Designing a minibinder against a bacterial glucosamidase-like domain

A tyrosine on the target's first helix marks this site, among isoleucines and positively charged side chains, with the far end of the chain close by. The target is a bacterial mannosyl-glycoprotein endo-beta-N-acetylglucosamidase-like domain-containing protein, and the binder has 76 residues. Every structure and binding change here is a computed prediction, not an observation.

Target sequence: MNISQYQWTIKTLRQSYKVKKISNFPASAMTAQAILESSYGQRTPRDIHSNKDSFNLFGIKGMGENGCVECWTREWDAKAKEYVLVKAHFRAYFNYEGSFNDYVKLISSTPRYKEALNYLDSPKQFVYELWKAGWATDWSYLEKVYKLIDQVNRIPAVLVK

Starting binder: MRRAKLRVLDDLAAALRNNEDFSAESDETDPEVIEAREIAAAVFNYFREQNGGRRFSPGQQAAIVRLASDLIFDDD

Here is the predicted structure of the unmutated complex.
């Protein structure tokens, strides 16, 4: 991590611990997924017309607390047997706290993610169950997230009070 | 106490400028100053290891000191 990435990670991990205090969701897993899925917050969806930032760390589609943003995304077209560029709407939040809260709500309320809720004390197993249930389609997702969990776990406790 | 925390940052800046080691170890007894030094040392050690002991540019030095300052004076 460079200096900017390290600072962003520390701030995000502090937010993840606040969320863990209420939800019991694993802070290291949430932080690692936020890093991977947003490129340290550099690639949160922005509206293609207004440039509104969604603060959407996890790419969750639909309507959020601050509406949505319209972005181009790649989706598999089964009929054409290829990925195509389509417009999609991503949930918008006022800040990262909103993104984490909606992430917790979505996983807690979606039946296919139920098994992950049995592993809140096991960050890597939690992510495995999310991936198995279809959270991400990238076959290398687990390897990338596991490495990030290990990096996050090495952050000295004094930095994340 | 604010002056003692600022002295920690001055020591960090000097270590970075002179390409010298920086340690959390000190004779301080104030818990807040001890914590500030631990924060500065944690930031220093991370980037020193990543940079292979090479001297940081002046811009990198400033960014590292700013990061440590933000963490030391961060209000919850």
């Amino acid at each position: 991590m460079n200096i900017s990435q390290y600072q962003w990670t520390i701030k995000t991990l502090r937010q993840s611990y606040k969320v863990k205090k209420i939800s019991n969701f694993p802070a290291s897993a949430m932080t690692a997924q936020a890093i991977l899925e947003s490129s340290y917050g550099q690639r949160t969806p922005r509206d293609i017309h207004s440039n509104k930032d969604s603060f959407n760390l996890f790419g969750i589609k639909g309507m959020g607390e601050n509406g949505c943003v319209e972005c181009w995304t790649r989706e598999w077209d089964a009929k054409a047997k290829e990925y195509v560029l389509v417009k999609a709407h991503f949930r918008a939040y006022f800040n990262y706290e909103g993104s984490f809260n909606d992430y917790v709500k979505l996983i807690s309320s979606t039946p296919r993610y139920k098994e992950a809720l049995n592993y809140l004390d096991s960050p890597k197993q939690f992510v495995y169950e999310l991936w198995k249930a279809g959270w991400a389609t990238d076959w290398s997702y687990l390897e990338k997230v596991y490495k990030l969990i290990d990096q996050v776990n090495r952050i000295p406790a004094v930095l994340v009070k | 106490m604010r002056r003692a925390k600022l002295r920690v940052l001055d020591d960090l800046a000097a270590a970075l400028r002179n390409n010298e080691d920086f340690s959390a170890e000190s004779d301080e007894t104030d818990p807040e100053v001890i914590e500030a030094r631990e924060i500065a040392a944690a930031v220093f050690n991370y980037f020193r290891e990543q940079n292979g002991g090479r001297r940081f540019s002046p811009g990198q030095q400033a960014a590292i000191v700013r990061l440590a300052s933000d963490l030391i004076f961060d209000d919850d």

Substitutions are always in the binder, whose residues discussed here lie between 35 and 76. Residues 1 to 18 and 156 to 161 are the target's.

1. Q: Binder F47 packs against target N2, I3 and Y6, Q50 hydrogen-bonds to the M1 backbone, and L67 rests on I3 and Q7. Would a variant with F47I, Q50D and L67P be predicted to bind better or worse than the start? A: Far worse, with no reliable pose. Proline probably disrupts the binder's third helix, though the substitutions cannot be judged separately.

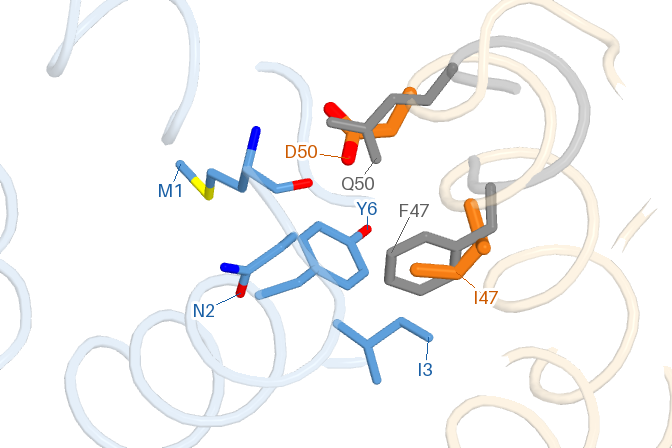
F47I and Q50D overlaid on the earlier pose near target M1, N2, I3 and Y6, with old side chains gray, new ones orange and target residues blue. Dashes in these pictures mark polar contacts in a single prediction; only those that persist from model to model count as bonds in the text.

2. Q: Binder Y46 lies against target Y6, and L67 against I3 and Q7. What would you expect Y46K with L67M to do to binding? A: Probably strengthen it, and both are carried forward. K46 stays on Y6, while M67 meets Y6 and Q7. Flexible chains may fit around the target's ring more easily, but neither substitution earns the credit alone.

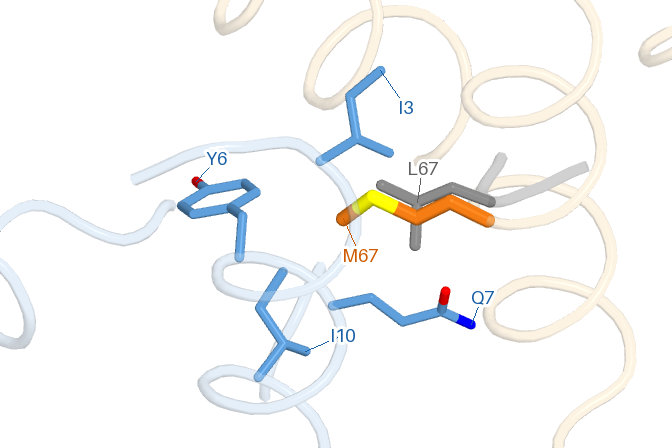
L67M beside target I3, Y6, Q7 and I10.

3. Q: Binder F47 covers target N2, I3 and Y6, and L71 touches I10. Does F47L with L71F improve predicted binding? A: No, it makes it worse. F71 spreads over Q7, I10, K11 and R14, but L47 lets go of N2 and binder A63 leaves I3. Wider coverage at one end may not repay looser packing at the other.

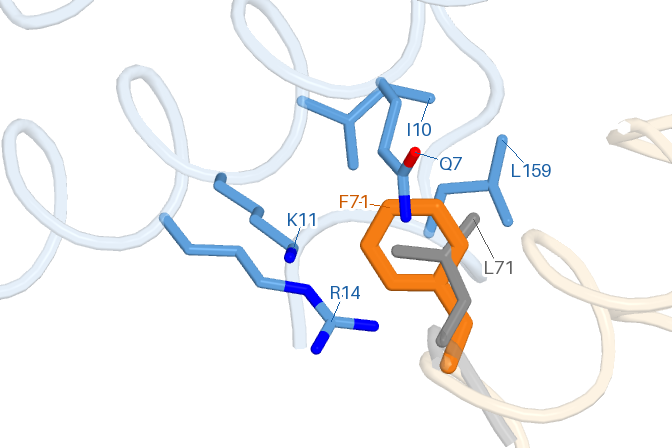
L71F among target Q7, I10, K11, R14 and L159.

4. Q: Claim: F47Y, which adds a hydroxyl to the ring against target N2, I3 and Y6, gives a better predicted binder than the best design so far. Agree or disagree? A: Disagree; it is far worse. Y47 retains I3 and Y6 but loses N2, and binder I64 slips off I3. The hydroxyl may crowd a snug space.

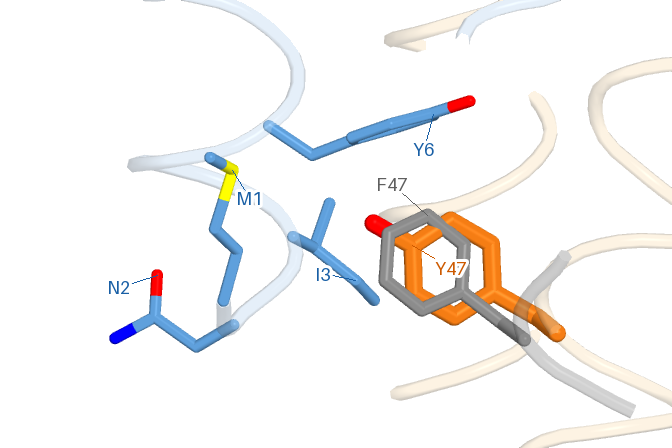
F47Y near target M1, N2, I3 and Y6.

5. Q: Binder E38 grazes target V158, and M67 packs against Y6 and Q7. Should E38D with M67H be avoided? A: Yes, predicted binding drops sharply, and no dependable pose emerges. A rigid, polar histidine may fit poorly here, although aspartate, a weaker helix former than glutamate, could share the blame.

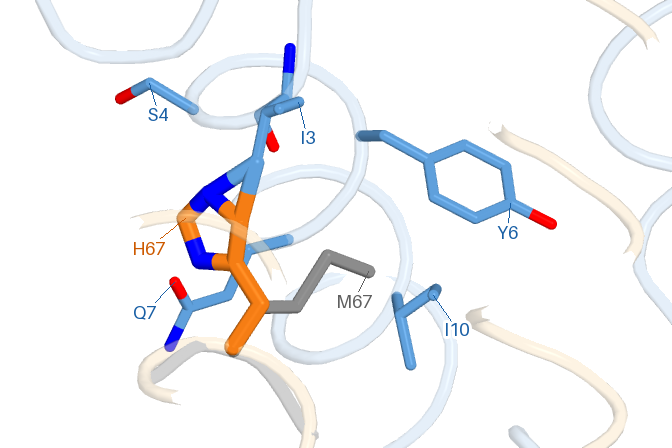
M67H with target I3, S4, Y6, Q7 and I10.

6. Q: Would M67A alone, trimming the side chain on target Y6 and Q7, be expected to bind better or worse than the best design so far? A: Neither; about the same, so M67 stays. A67 touches only Q7, while binder L71 gains packing and a backbone hydrogen bond with R14. That may compensate, and bulk at 67 seems dispensable.

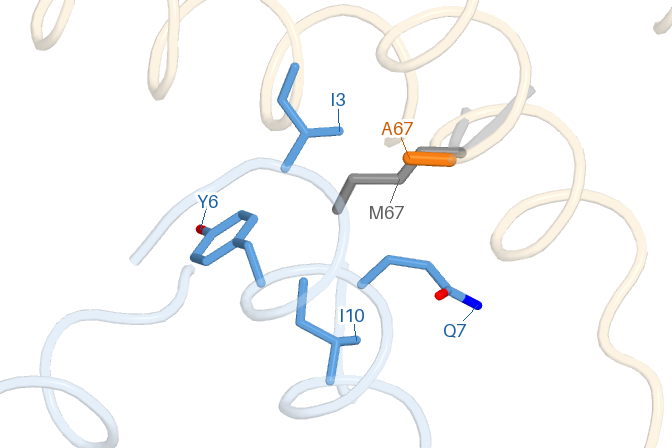
M67A beside target I3, Y6, Q7 and I10.

7. Q: What would you expect from F47V, which replaces the ring on target N2, I3 and Y6 with a small branched group? A: Probably weaker binding. V47 reaches only I3, and binder A63 loses that residue, despite new contacts from D70 to K11 and L71 to R14. Valine seems too short to cover this patch.

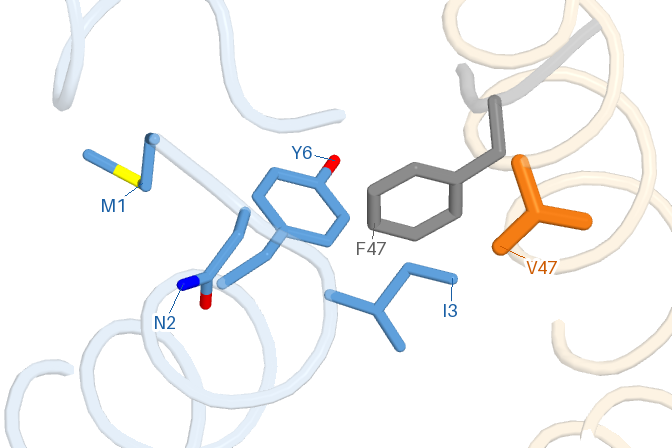
F47V near target M1, N2, I3 and Y6.

8. Q: Binder V43, in the second helix, only brushes target L159. Does V43I improve predicted binding? A: Yes, and it joins the best design so far. I43 packs properly against L159, so the extra carbon likely closes a gap between nonpolar surfaces.

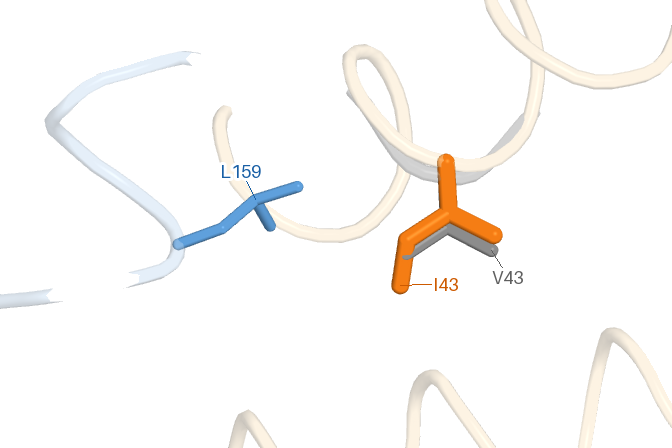
V43I facing target L159.

9. Q: Binder E35 skims target V158, and L71 sits on I10. Claim: E35L with L71A is predicted to bind better. Agree or disagree? A: Disagree; it is much worse. L35 still only skims V158, and A71 loses I10, merely grazing R14 and K161. Although binder M67 picks up I3, the space left at 71 is the likelier influence.

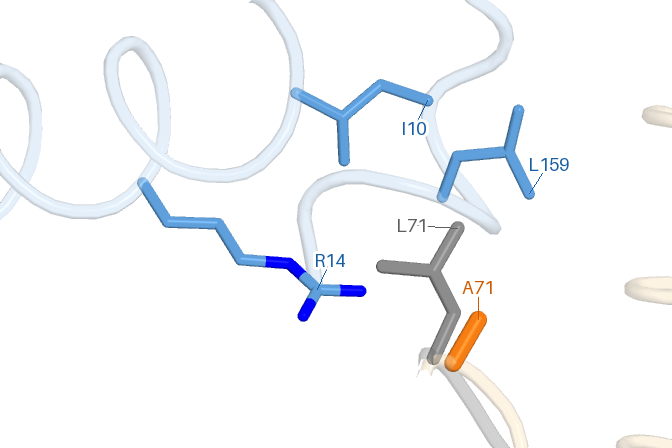
L71A with target I10, R14 and L159.

10. Q: Binder D70 hydrogen-bonds to target Q7. Should D70E be avoided? A: Not necessarily; it is predicted to be neutral, and D70 remains. E70 keeps the bond and adds a salt bridge to K11. Such a pair may gain little because both charges already interact well with water.

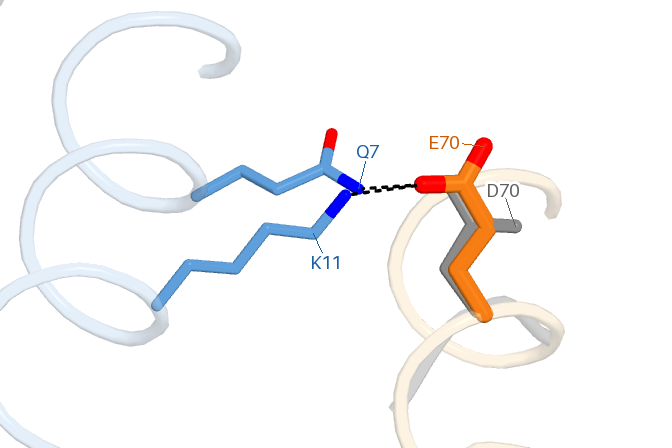
D70E beside target Q7 and K11.

11. Q: Binder I64 packs against target I3. Would I64L be expected to bind better or worse than the best design so far? A: Better, and it is kept. L64 still meets I3, binder M67 joins it there, and D70 and D74 form salt bridges with K11. Leucine suits helices and branches differently, which may seat the third helix more comfortably.

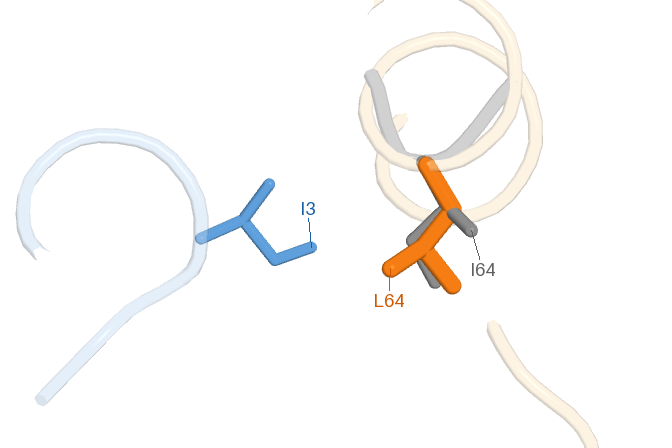
I64L against target I3.

12. Q: Binder Q60 also rests on target I3. What do you expect Q60T to do to binding? A: Probably nothing, so the best design so far stands. T60 hardly reaches I3 and the K11 salt bridges disappear, while binder E38 settles onto V158. These shifts may cancel, or each may matter little.

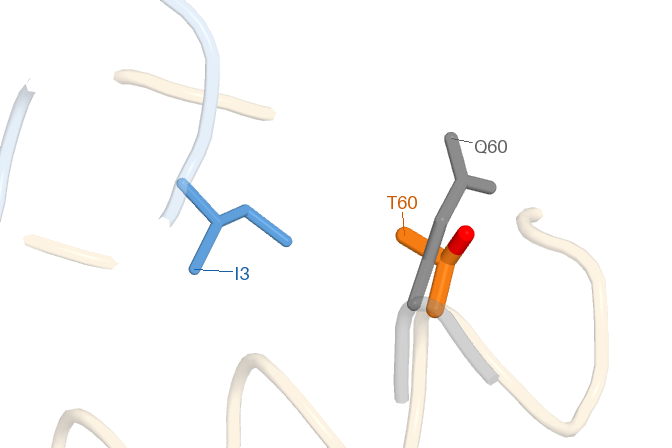
Q60T near target I3.

13. Q: Binder E35 lightly touches target V158 and K161, Q60 meets I3, and M67 spans I3, Y6 and Q7. Do E35A, Q60Y and M67K together improve predicted binding? A: No, they make it far worse, and no credible pose is found. Burying a lysine's charge beside I3 is one plausible cause, but nothing isolates it.

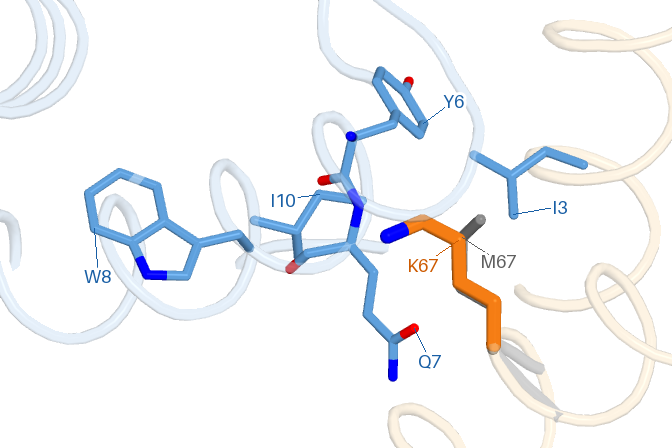
M67K overlaid on the earlier pose, with target I3, Y6, Q7, W8 and I10.

14. Q: Binder I39 packs against target V158 and L159, Q60 touches I3, and the terminal D76 forms a salt bridge with K18. Claim: I39A, Q60T and D76Y together give a better predicted binder. Agree or disagree? A: Agree, and all three go forward. A39 and T60 barely reach their neighbors, binder E38 gains V158, and D74 loses its bridge to K11. Y76 lies against R14, V160 and K161 and hydrogen-bonds to the K161 backbone. Since Q60T alone is neutral, this ring is an attractive explanation, though I39A may contribute.

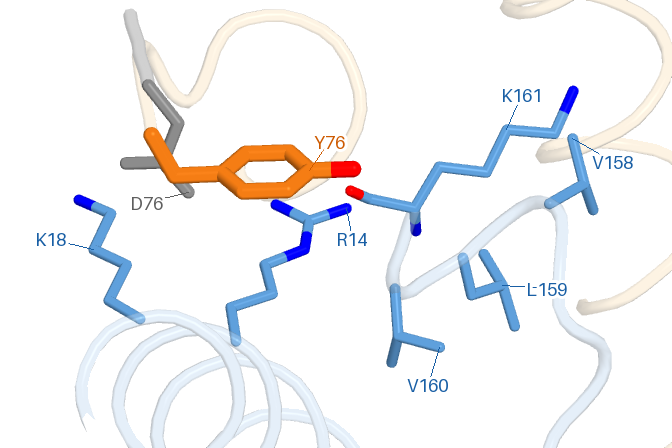
D76Y among target R14, K18, V158, L159, V160 and K161.

15. Q: Binder L71 now packs against target I10, K11 and R14, with a backbone hydrogen bond to R14. Should L71Q be avoided? A: Yes, predicted binding falls steeply. Q71 touches L159 and hydrogen-bonds to its backbone and to R14, but abandons I10. The D70–K11 and D74–R14 salt bridges go too, as does binder E38's contact with V158. Polar bonds apparently cannot replace leucine's nonpolar fit.

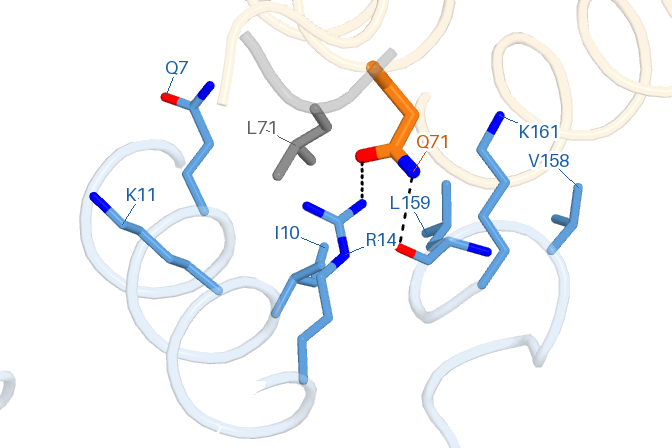
L71Q with target Q7, I10, K11, R14, V158, L159 and K161.

16. Q: Binder E38 lies on target V158, K46 on Y6, and A63 on I3. Would E38A, K46S and A63T together be predicted to bind better or worse than the best design so far? A: Much worse. S46 still touches Y6 and adds a hydrogen bond, T63 stays on I3, and A38 nearly loses V158. Binder D70, L71 and Y76 also give up interactions, suggesting a shifted fit with no clear single cause.

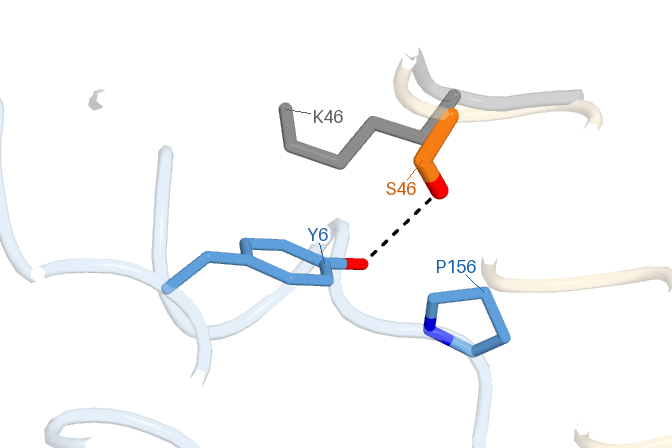
K46S near target Y6 and P156.

17. Q: Binder A39 grazes target V158 and L159, K46 meets Y6, and L71 covers I10, K11 and R14. What would you expect A39V, K46H and L71E to do to binding? A: Probably weaken it greatly. V39 packs against V158 and H46 keeps Y6, while E71 trades leucine's packing for a salt bridge to R14. Binder E38, M67 and D70 lose contacts too. L71Q suggests that a polar group at 71 could be enough to explain this.

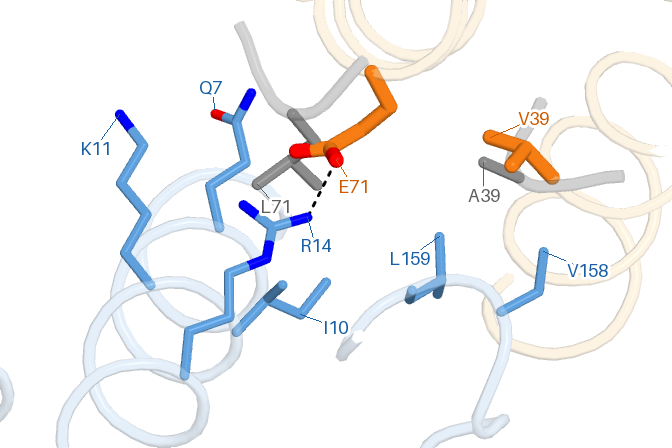
L71E and A39V with target Q7, I10, K11, R14, V158 and L159.

18. Q: Does L71V, a smaller nonpolar replacement for the leucine on target I10, K11 and R14, improve predicted binding? A: No, it makes it far worse. V71 keeps the backbone bond to R14 but packs against L159 instead, while binder Y76 loses V160 and its hydrogen bond, and E38 loses V158. Leucine's reach seems to matter as much as its nonpolar character.

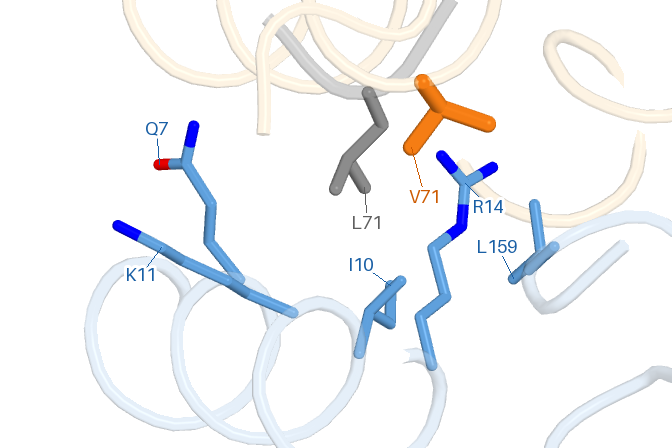
L71V among target Q7, I10, K11, R14 and L159.

The best design overall is variant 14, carrying I39A, V43I, Y46K, Q60T, I64L, L67M and D76Y. It is predicted to bind far better than the start, with a confidently modelled interface.

Final binder: MRRAKLRVLDDLAAALRNNEDFSAESDETDPEVIEAREAAAAIFNKFREQNGGRRFSPGTQAALVRMASDLIFDDY

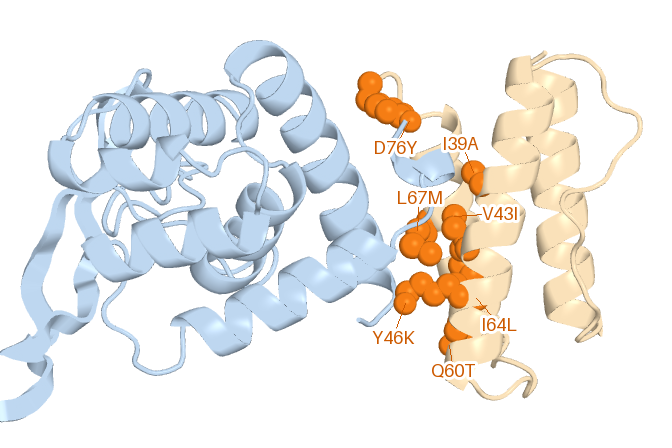
The final complex, with the target pale blue, the binder pale orange and side chains that differ from the start as orange spheres.

What does this target want? The predictions favor well-fitted nonpolar side chains along its first helix: phenylalanine at binder 47 against N2, I3 and Y6, leucine at 64 against I3, and leucine at 71 against I10, K11 and R14. Position 67 accepts methionine or alanine. Near the target's other end, they favor isoleucine at 43 on L159 and, less certainly, tyrosine at 76 against V160 and K161. Binder Q50, D70 and D74 supply polar contacts to M1, Q7, K11 and R14, but lengthening D70 brings no predicted gain.

The predictions argue against shrinking F47 or adding a hydroxyl to it, and against shortening L71 or making it polar, even when new hydrogen bonds result. Proline, histidine and lysine at 67 are also suspect, although each is tested only alongside other substitutions.